# Side-chain replacements in an antibody Fv designed against *Actinoplanes* flavin reductase

Target, *Actinoplanes* flavin reductase: MTSHEPLWPQGLCAGCGLLWPCEPVVAQLVDEHGLGLPLSAALWKLFDQAAHAVPTAPVLALYEQCIRQPLALAEKLNRGDRR

Starting Fv, with heavy (HC) and light (LC) chains each numbered sequentially: VH: DVQLQESGPSLVKPSQTLSLTCSVTGDSISNDDWSWIRKFPGNRLEYMGYVLINGITGYNPSLKSRISITRDTSKNQYYLDLNSVTTEDTATYYCANLDGDYWGQGTLVTVSA VL: DIVLTQSPATLSVTPGNSVSLSCRASQSVGNVLHWYQQKSHESPRLLIKYASTLESGIPSRFSGSGSGTDFTLSINSVETEDFGMYFCQQSNSDYATFGGGTKLEIK

Co-folded model of the target and the binder:
Amino acid sequence: MTSHEPLWPQGLCAGCGLLWPCEPVVAQLVDEHGLGLPLSAALWKLFDQAAHAVPTAPVLALYEQCIRQPLALAEKLNRGDRR
Amino acid sequence: DVQLQESGPSLVKPSQTLSLTCSVTGDSISNDDWSWIRKFPGNRLEYMGYVLINGITGYNPSLKSRISITRDTSKNQYYLDLNSVTTEDTATYYCANLDGDYWGQGTLVTVSA
Amino acid sequence: DIVLTQSPATLSVTPGNSVSLSCRASQSVGNVLHWYQQKSHESPRLLIKYASTLESGIPSRFSGSGSGTDFTLSINSVETEDFGMYFCQQSNSDYATFGGGTKLEIK
Repeated sequence: MTSHEPLWPQGLCAGCGLLWPCEPVVAQLVDEHGLGLPLSAALWKLFDQAAHAVPTAPVLALYEQCIRQPLALAEKLNRGDRR
Repeated sequence: DVQLQESGPSLVKPSQTLSLTCSVTGDSISNDDWSWIRKFPGNRLEYMGYVLINGITGYNPSLKSRISITRDTSKNQYYLDLNSVTTEDTATYYCANLDGDYWGQGTLVTVSA
Repeated sequence: DIVLTQSPATLSVTPGNSVSLSCRASQSVGNVLHWYQQKSHESPRLLIKYASTLESGIPSRFSGSGSGTDFTLSINSVETEDFGMYFCQQSNSDYATFGGGTKLEIK
């Protein structure tokens, strides 16, 4: 079992080494919440977690990492890009 | 279709506050992140600042405490206030969403005595 | 501040030839680098998001590459409609910044 926990302050996934939240985390959130407001609420909880872990993080960069890029990825996954 | 339109004065005197409105139609402003950008004579773009969906703002340090970006979800508008303007603030001002998919037409603001 | 340096400042090209525009960041922006086109009397138009993702409706002769600090916008077989200003923009800091722009003009 691979844990996809964040490593601070780098913001990388301990399990895969990619920027957290990584694709497996986003895919799981989409499975649990679907798209739309429930997914956004879940991602905002991740943003809050990151902001508490690294209070000096550049705000827009953290927003890109935790909200905007994950939402774009979620839309790509939902479009059936995986086959 | 989402549409953005800037409105406000085209002429402002030095030392006054420049106040612009971006009116958004086709979607609620509570569903996106919004920004102000300006283009100077000579074709240089400057990112002025943003307001995120959750209300967090961020501003270009060169504008320091002169800038304020606010929004009113009941009117579906967001605003730029730039105080203590000088002739160097003469530019075409654009509102846009943060993603850059939607832009207003731009409004020329001249700062002149 | 993350400074984006675009080069060259002006690029003269004969239609049909290919060009590459450079954007260099003063520190890493990962892949959070976007490209805009702005023609005279128009608002900026997003061409490329996240270094290499072509926006819907943008001709396939446009492409982007790079990560970290060095980025390139390529236009294969330039057409007359492509002349104008090109800006890179990053949003991987406290706020976004634009590069100084490259003017693409007819030779």

All structures and binding effects described here were predicted by computation, and none was measured.

## HC p.Tyr50Trp, HC p.Asn54Gln and LC p.Tyr50Leu

Initially, HC Tyr50 lay against target Leu60 and HC Asn54 against target Trp44, while LC Tyr50 touched target Gln69 and hydrogen-bonded to Glu64. Predicted affinity rose, making this mutant the best design so far. Both new HC residues kept their partners, whereas LC Leu50 retained only Gln69. HC Asp33 and HC Leu52 also gained contact with target Trp44, which may have offset the lost hydrogen bond.

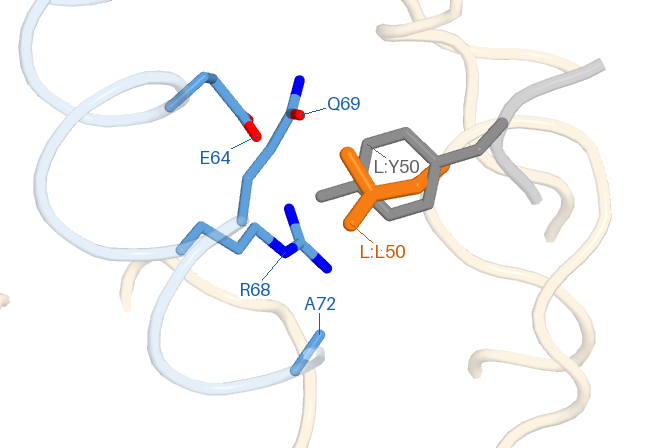
LC p.Tyr50Leu, with the old side chain gray, the new one orange, and target Glu64, Arg68, Gln69 and Ala72 blue. Only one of the repeated predictions is pictured each time, with dashes for its possible hydrogen bonds; some don't hold up in repeat predictions, and the text doesn't count them.

## HC p.Asp33Asn, HC p.Trp50Gly and LC p.Ser93Ile

HC Asp33 touched target Trp44 and hydrogen-bonded to Tyr63, HC Trp50 covered target Leu60, and LC Ser93 grazed target Pro58, Leu60 and Ala61. Computed binding went down sharply. No reliable complex emerged, although removing the ring beside Leu60 was a plausible contributor.

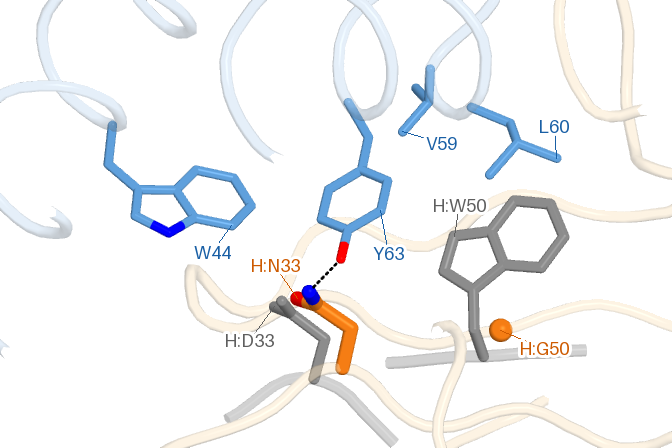
HC p.Asp33Asn and p.Trp50Gly beside target Trp44, Val59, Leu60 and Tyr63.

## HC p.Leu52Trp, LC p.Asn31His and LC p.Ser91Asn

HC Leu52 contacted target Trp44, while LC Asn31 and LC Ser91 hydrogen-bonded to target Gln69 and Glu64, respectively. The calculation strongly disfavored this mutant and left its placement uncertain. All three side chains grew, so crowding was possible.

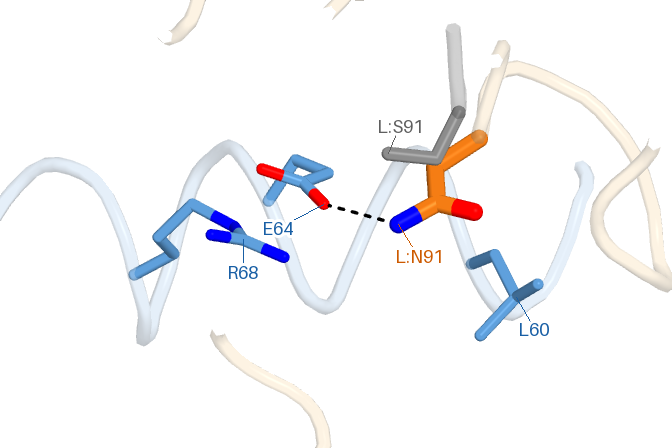
LC p.Ser91Asn near target Leu60, Glu64 and Arg68.

## LC p.Leu50Ile, LC p.Asn92Ser and LC p.Asp94Ser

LC Leu50 rested on target Gln69, whereas LC Asn92 and LC Asp94 only brushed target Ala61 and Pro58. Predicted affinity was far lower. Without a dependable structure, contacts could not explain the cost of these modest replacements.

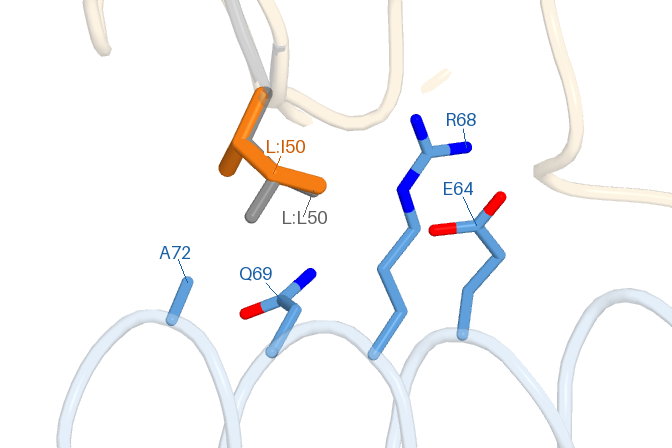
LC p.Leu50Ile overlaid on the earlier pose, with target Glu64, Arg68, Gln69 and Ala72.

## HC p.Leu98Phe, LC p.Leu50Pro and LC p.Tyr95Phe

HC Leu98 met target Leu60 and Tyr63, LC Leu50 met target Gln69, and LC Tyr95 skimmed Leu60. The combination was predicted to be very harmful, and its binding mode was unresolved. Proline may have distorted CDR-L2, or HC Phe98 may have been too bulky.

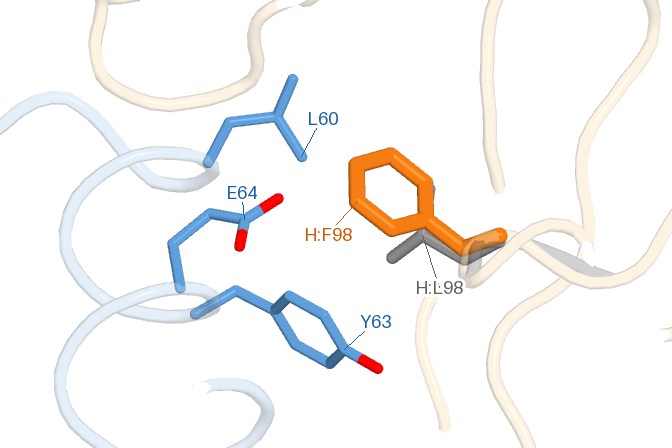
HC p.Leu98Phe overlaid on the earlier pose, with target Leu60, Tyr63 and Glu64.

## HC p.Asp99Asn

In CDR-H3, HC Asp99 formed a salt bridge with target Arg68 and a hydrogen bond with Tyr63. Its replacement was predicted to be harmless but brought no gain and was not retained. Asparagine lost the salt bridge while keeping the Tyr63 bond and a backbone hydrogen bond to Arg68, suggesting that the charge was dispensable.

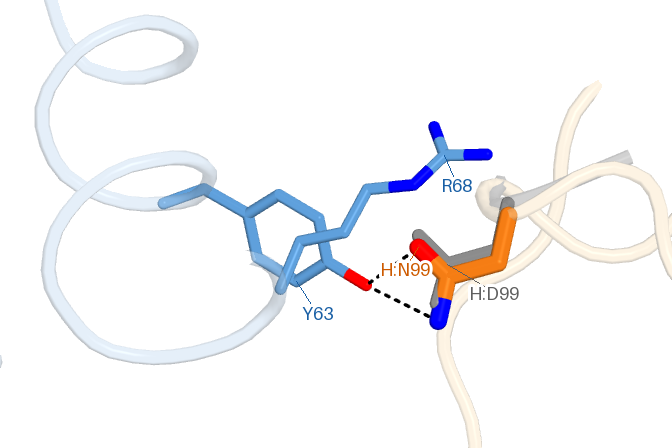
HC p.Asp99Asn beside target Tyr63 and Arg68.

## HC p.Asn31Leu, HC p.Asp33Ile and HC p.Leu98Ile

HC Asn31 touched target Leu37, HC Asp33 engaged target Trp44 and Tyr63, and HC Leu98 contacted target Leu60 and Tyr63. Computed binding was essentially unchanged, and the mutant was set aside. HC Leu31 now met Trp44, HC Ile33 traded its Tyr63 hydrogen bond for wider nonpolar contact, and HC Ile98 kept both partners. Any gain may have been cancelled as HC Ile53 and HC Gln54 lost Trp44.

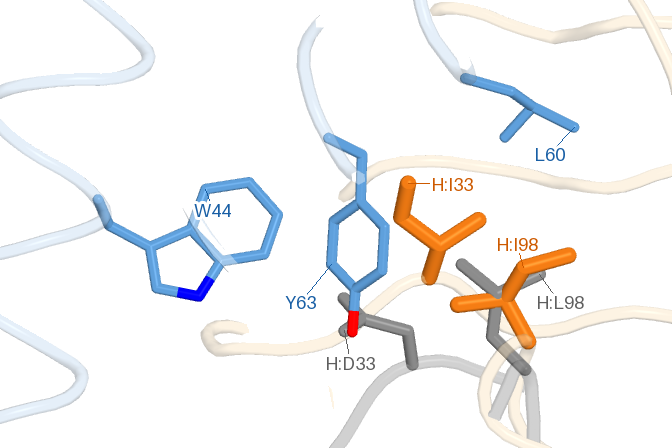
HC p.Asp33Ile and p.Leu98Ile with target Trp44, Leu60 and Tyr63.

## LC p.Ser91Asn

LC Ser91, in CDR-L3, sat against target Leu60 and hydrogen-bonded to Glu64. With this replacement alone, predicted affinity fell steeply, and the Fv could not be placed reliably. Because asparagine can also donate hydrogen bonds, serine's small size or exact geometry probably mattered.

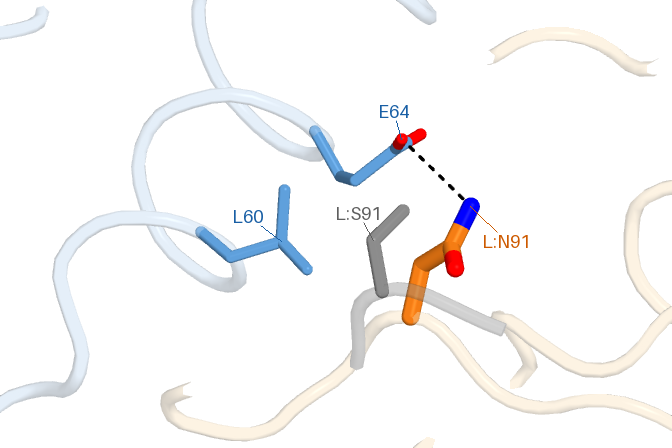
LC p.Ser91Asn beside target Leu60 and Glu64.

## HC p.Gln54Asn, LC p.Val32Phe and LC p.Leu50Tyr

HC Gln54, LC Val32 and LC Leu50 touched target Trp44, Glu64 and Gln69, respectively. Computed binding went far down. HC Asn54 kept Trp44, LC Tyr50 regained the Glu64 hydrogen bond, and LC Phe32 added target Leu19, Gln65 and Gln69. However, HC Leu98 lost target Leu60 and HC Asp99 lost its bond to target Tyr63, so the larger LC rings may have shifted the heavy chain's fit.

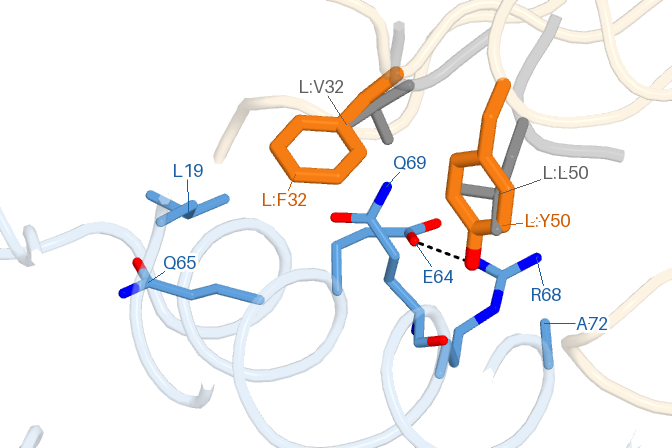
LC p.Leu50Tyr and p.Val32Phe with target Leu19, Glu64, Gln65 and Gln69.

## HC p.Asp99Met

HC Asp99 still held target Arg68 by a salt bridge and Tyr63 by a hydrogen bond. Methionine was predicted to be helpful, and this mutant became the best design so far. It gave up both interactions, yet lay along the same residues, kept the backbone bond to Arg68 and reached target Leu71. A flexible, nonpolar side chain probably suited this surface, which includes arginine's aliphatic stem.

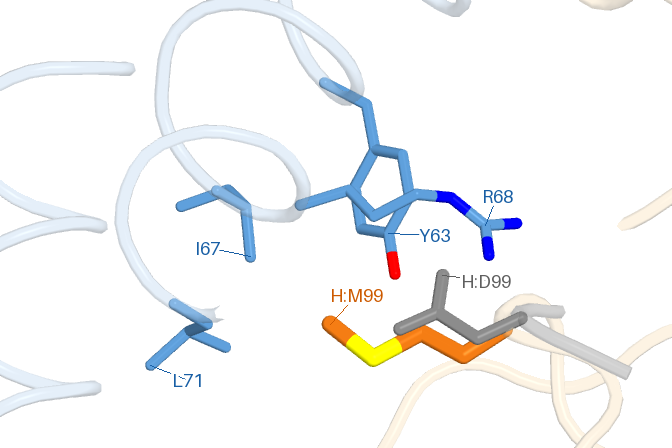
HC p.Asp99Met among target Tyr63, Ile67, Arg68 and Leu71.

## HC p.Met99Thr, LC p.His34Ser and LC p.Ser91Val

HC Met99 spanned target Tyr63, Arg68 and Leu71, while LC His34 and LC Ser91 both hydrogen-bonded to target Glu64. Predicted affinity was much lower, with no trustworthy complex. Glu64 may have lost both partners, since valine lacks a hydroxyl and serine is shorter than histidine.

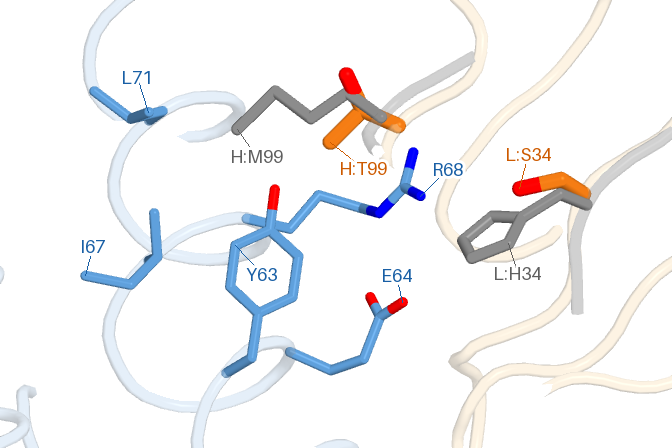
HC p.Met99Thr and LC p.His34Ser overlaid on the earlier pose, with target Tyr63, Glu64, Arg68 and Leu71.

## HC p.Asp33Ile, LC p.Leu50His and LC p.Ser91Leu

HC Asp33 touched target Trp44, LC Leu50 covered target Arg68 and Gln69, and LC Ser91 bonded to target Glu64. This mutant was heavily disfavored by the calculation, and its orientation was uncertain. LC Leu91 was a likely cause, given that position's earlier sensitivity.

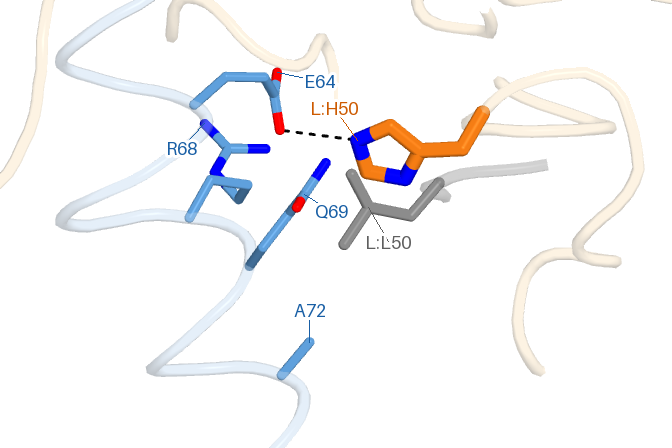
LC p.Leu50His near target Glu64, Arg68, Gln69 and Ala72.

## HC p.Trp50Tyr, HC p.Gln54Asn and HC p.Leu98Gln

HC Trp50 contacted target Val59 and Leu60, HC Gln54 met target Trp44, and HC Leu98 met target Leu60 and Tyr63, its backbone bonding to Arg68. Computed binding went up, and all three replacements, two of them reversions, were carried forward. Apart from that backbone bond, their contacts persisted. HC Asp33 regained its Tyr63 hydrogen bond and HC Ile56 reached target Phe47, suggesting a better-seated heavy chain.

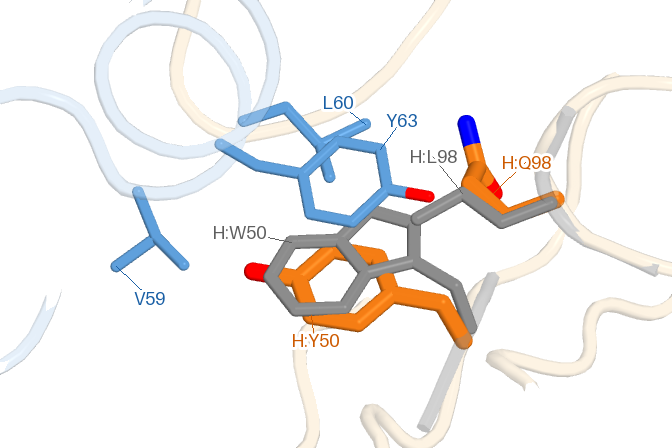
HC p.Leu98Gln and p.Trp50Tyr with target Val59, Leu60 and Tyr63.

## HC p.Asp33Tyr, HC p.Met99Tyr and LC p.Leu50Ser

HC Asp33 bonded to target Tyr63, HC Met99 lay along target Tyr63 and Arg68, and LC Leu50 touched target Arg68 and Gln69. Predicted affinity fell greatly, and no credible arrangement was found. Two added rings may have crowded Tyr63, while serine offered less nonpolar surface.

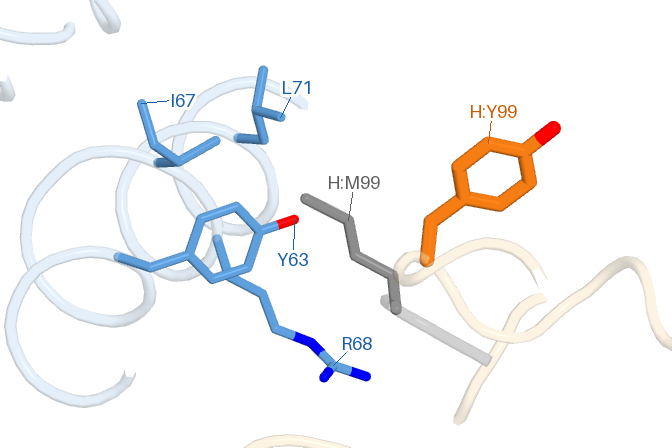
HC p.Met99Tyr overlaid on the earlier pose, with target Tyr63, Ile67, Arg68 and Leu71.

## HC p.Met99Glu, LC p.Val32Ile and LC p.Ser91Arg

HC Met99 contacted target Tyr63 and Arg68, while LC Val32 and LC Ser91 both met target Glu64. The replacements were predicted to be severely harmful, leaving the complex ill defined. Although arginine can pair with glutamate, it was probably too large for this site.

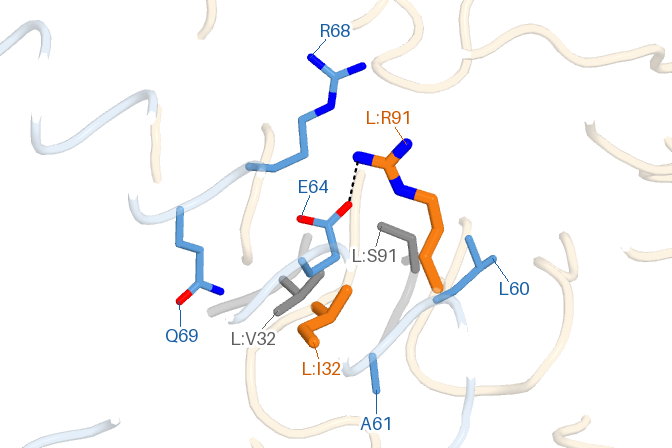
LC p.Ser91Arg and p.Val32Ile near target Leu60, Ala61, Glu64 and Arg68.

## The final design and what the predictions favored

The best design overall came from the mutant that introduced HC Gln98. It differed from the start by HC p.Leu98Gln, HC p.Asp99Met and LC p.Tyr50Leu, and its predicted affinity was far higher, with a confidently modelled interface.

Final sequence: VH: DVQLQESGPSLVKPSQTLSLTCSVTGDSISNDDWSWIRKFPGNRLEYMGYVLINGITGYNPSLKSRISITRDTSKNQYYLDLNSVTTEDTATYYCANQMGDYWGQGTLVTVSA VL: DIVLTQSPATLSVTPGNSVSLSCRASQSVGNVLHWYQQKSHESPRLLIKLASTLESGIPSRFSGSGSGTDFTLSINSVETEDFGMYFCQQSNSDYATFGGGTKLEIK

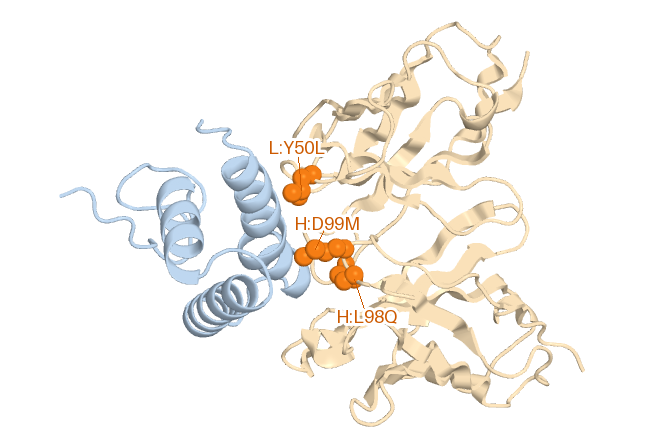
The final complex, with the target pale blue, the Fv pale orange and side chains differing from the start as orange spheres.

On the heavy chain, the predictions favored an aromatic residue at position 50 against target Val59 and Leu60, and a largely aliphatic CDR-H2 surface over target Trp44 and Phe47. Around target Tyr63 they favored HC Asp33, Gln98 and Met99, although isoleucines at 33 and 98 were tolerated together. Only the methionine's benefit was isolated, and it suggested that nonpolar contact mattered more there than a salt bridge to target Arg68.

On the light chain, they favored the small hydroxyl side chain of Ser91 at target Glu64, compact Val32 nearby, and Leu50 across target Arg68 and Gln69. Every mutant that enlarged LC Ser91 or Val32, or replaced LC Leu50, was strongly disfavored, though only LC p.Ser91Asn was tested alone. Added bulk beside target Glu64 thus appeared to be the clearest thing to avoid.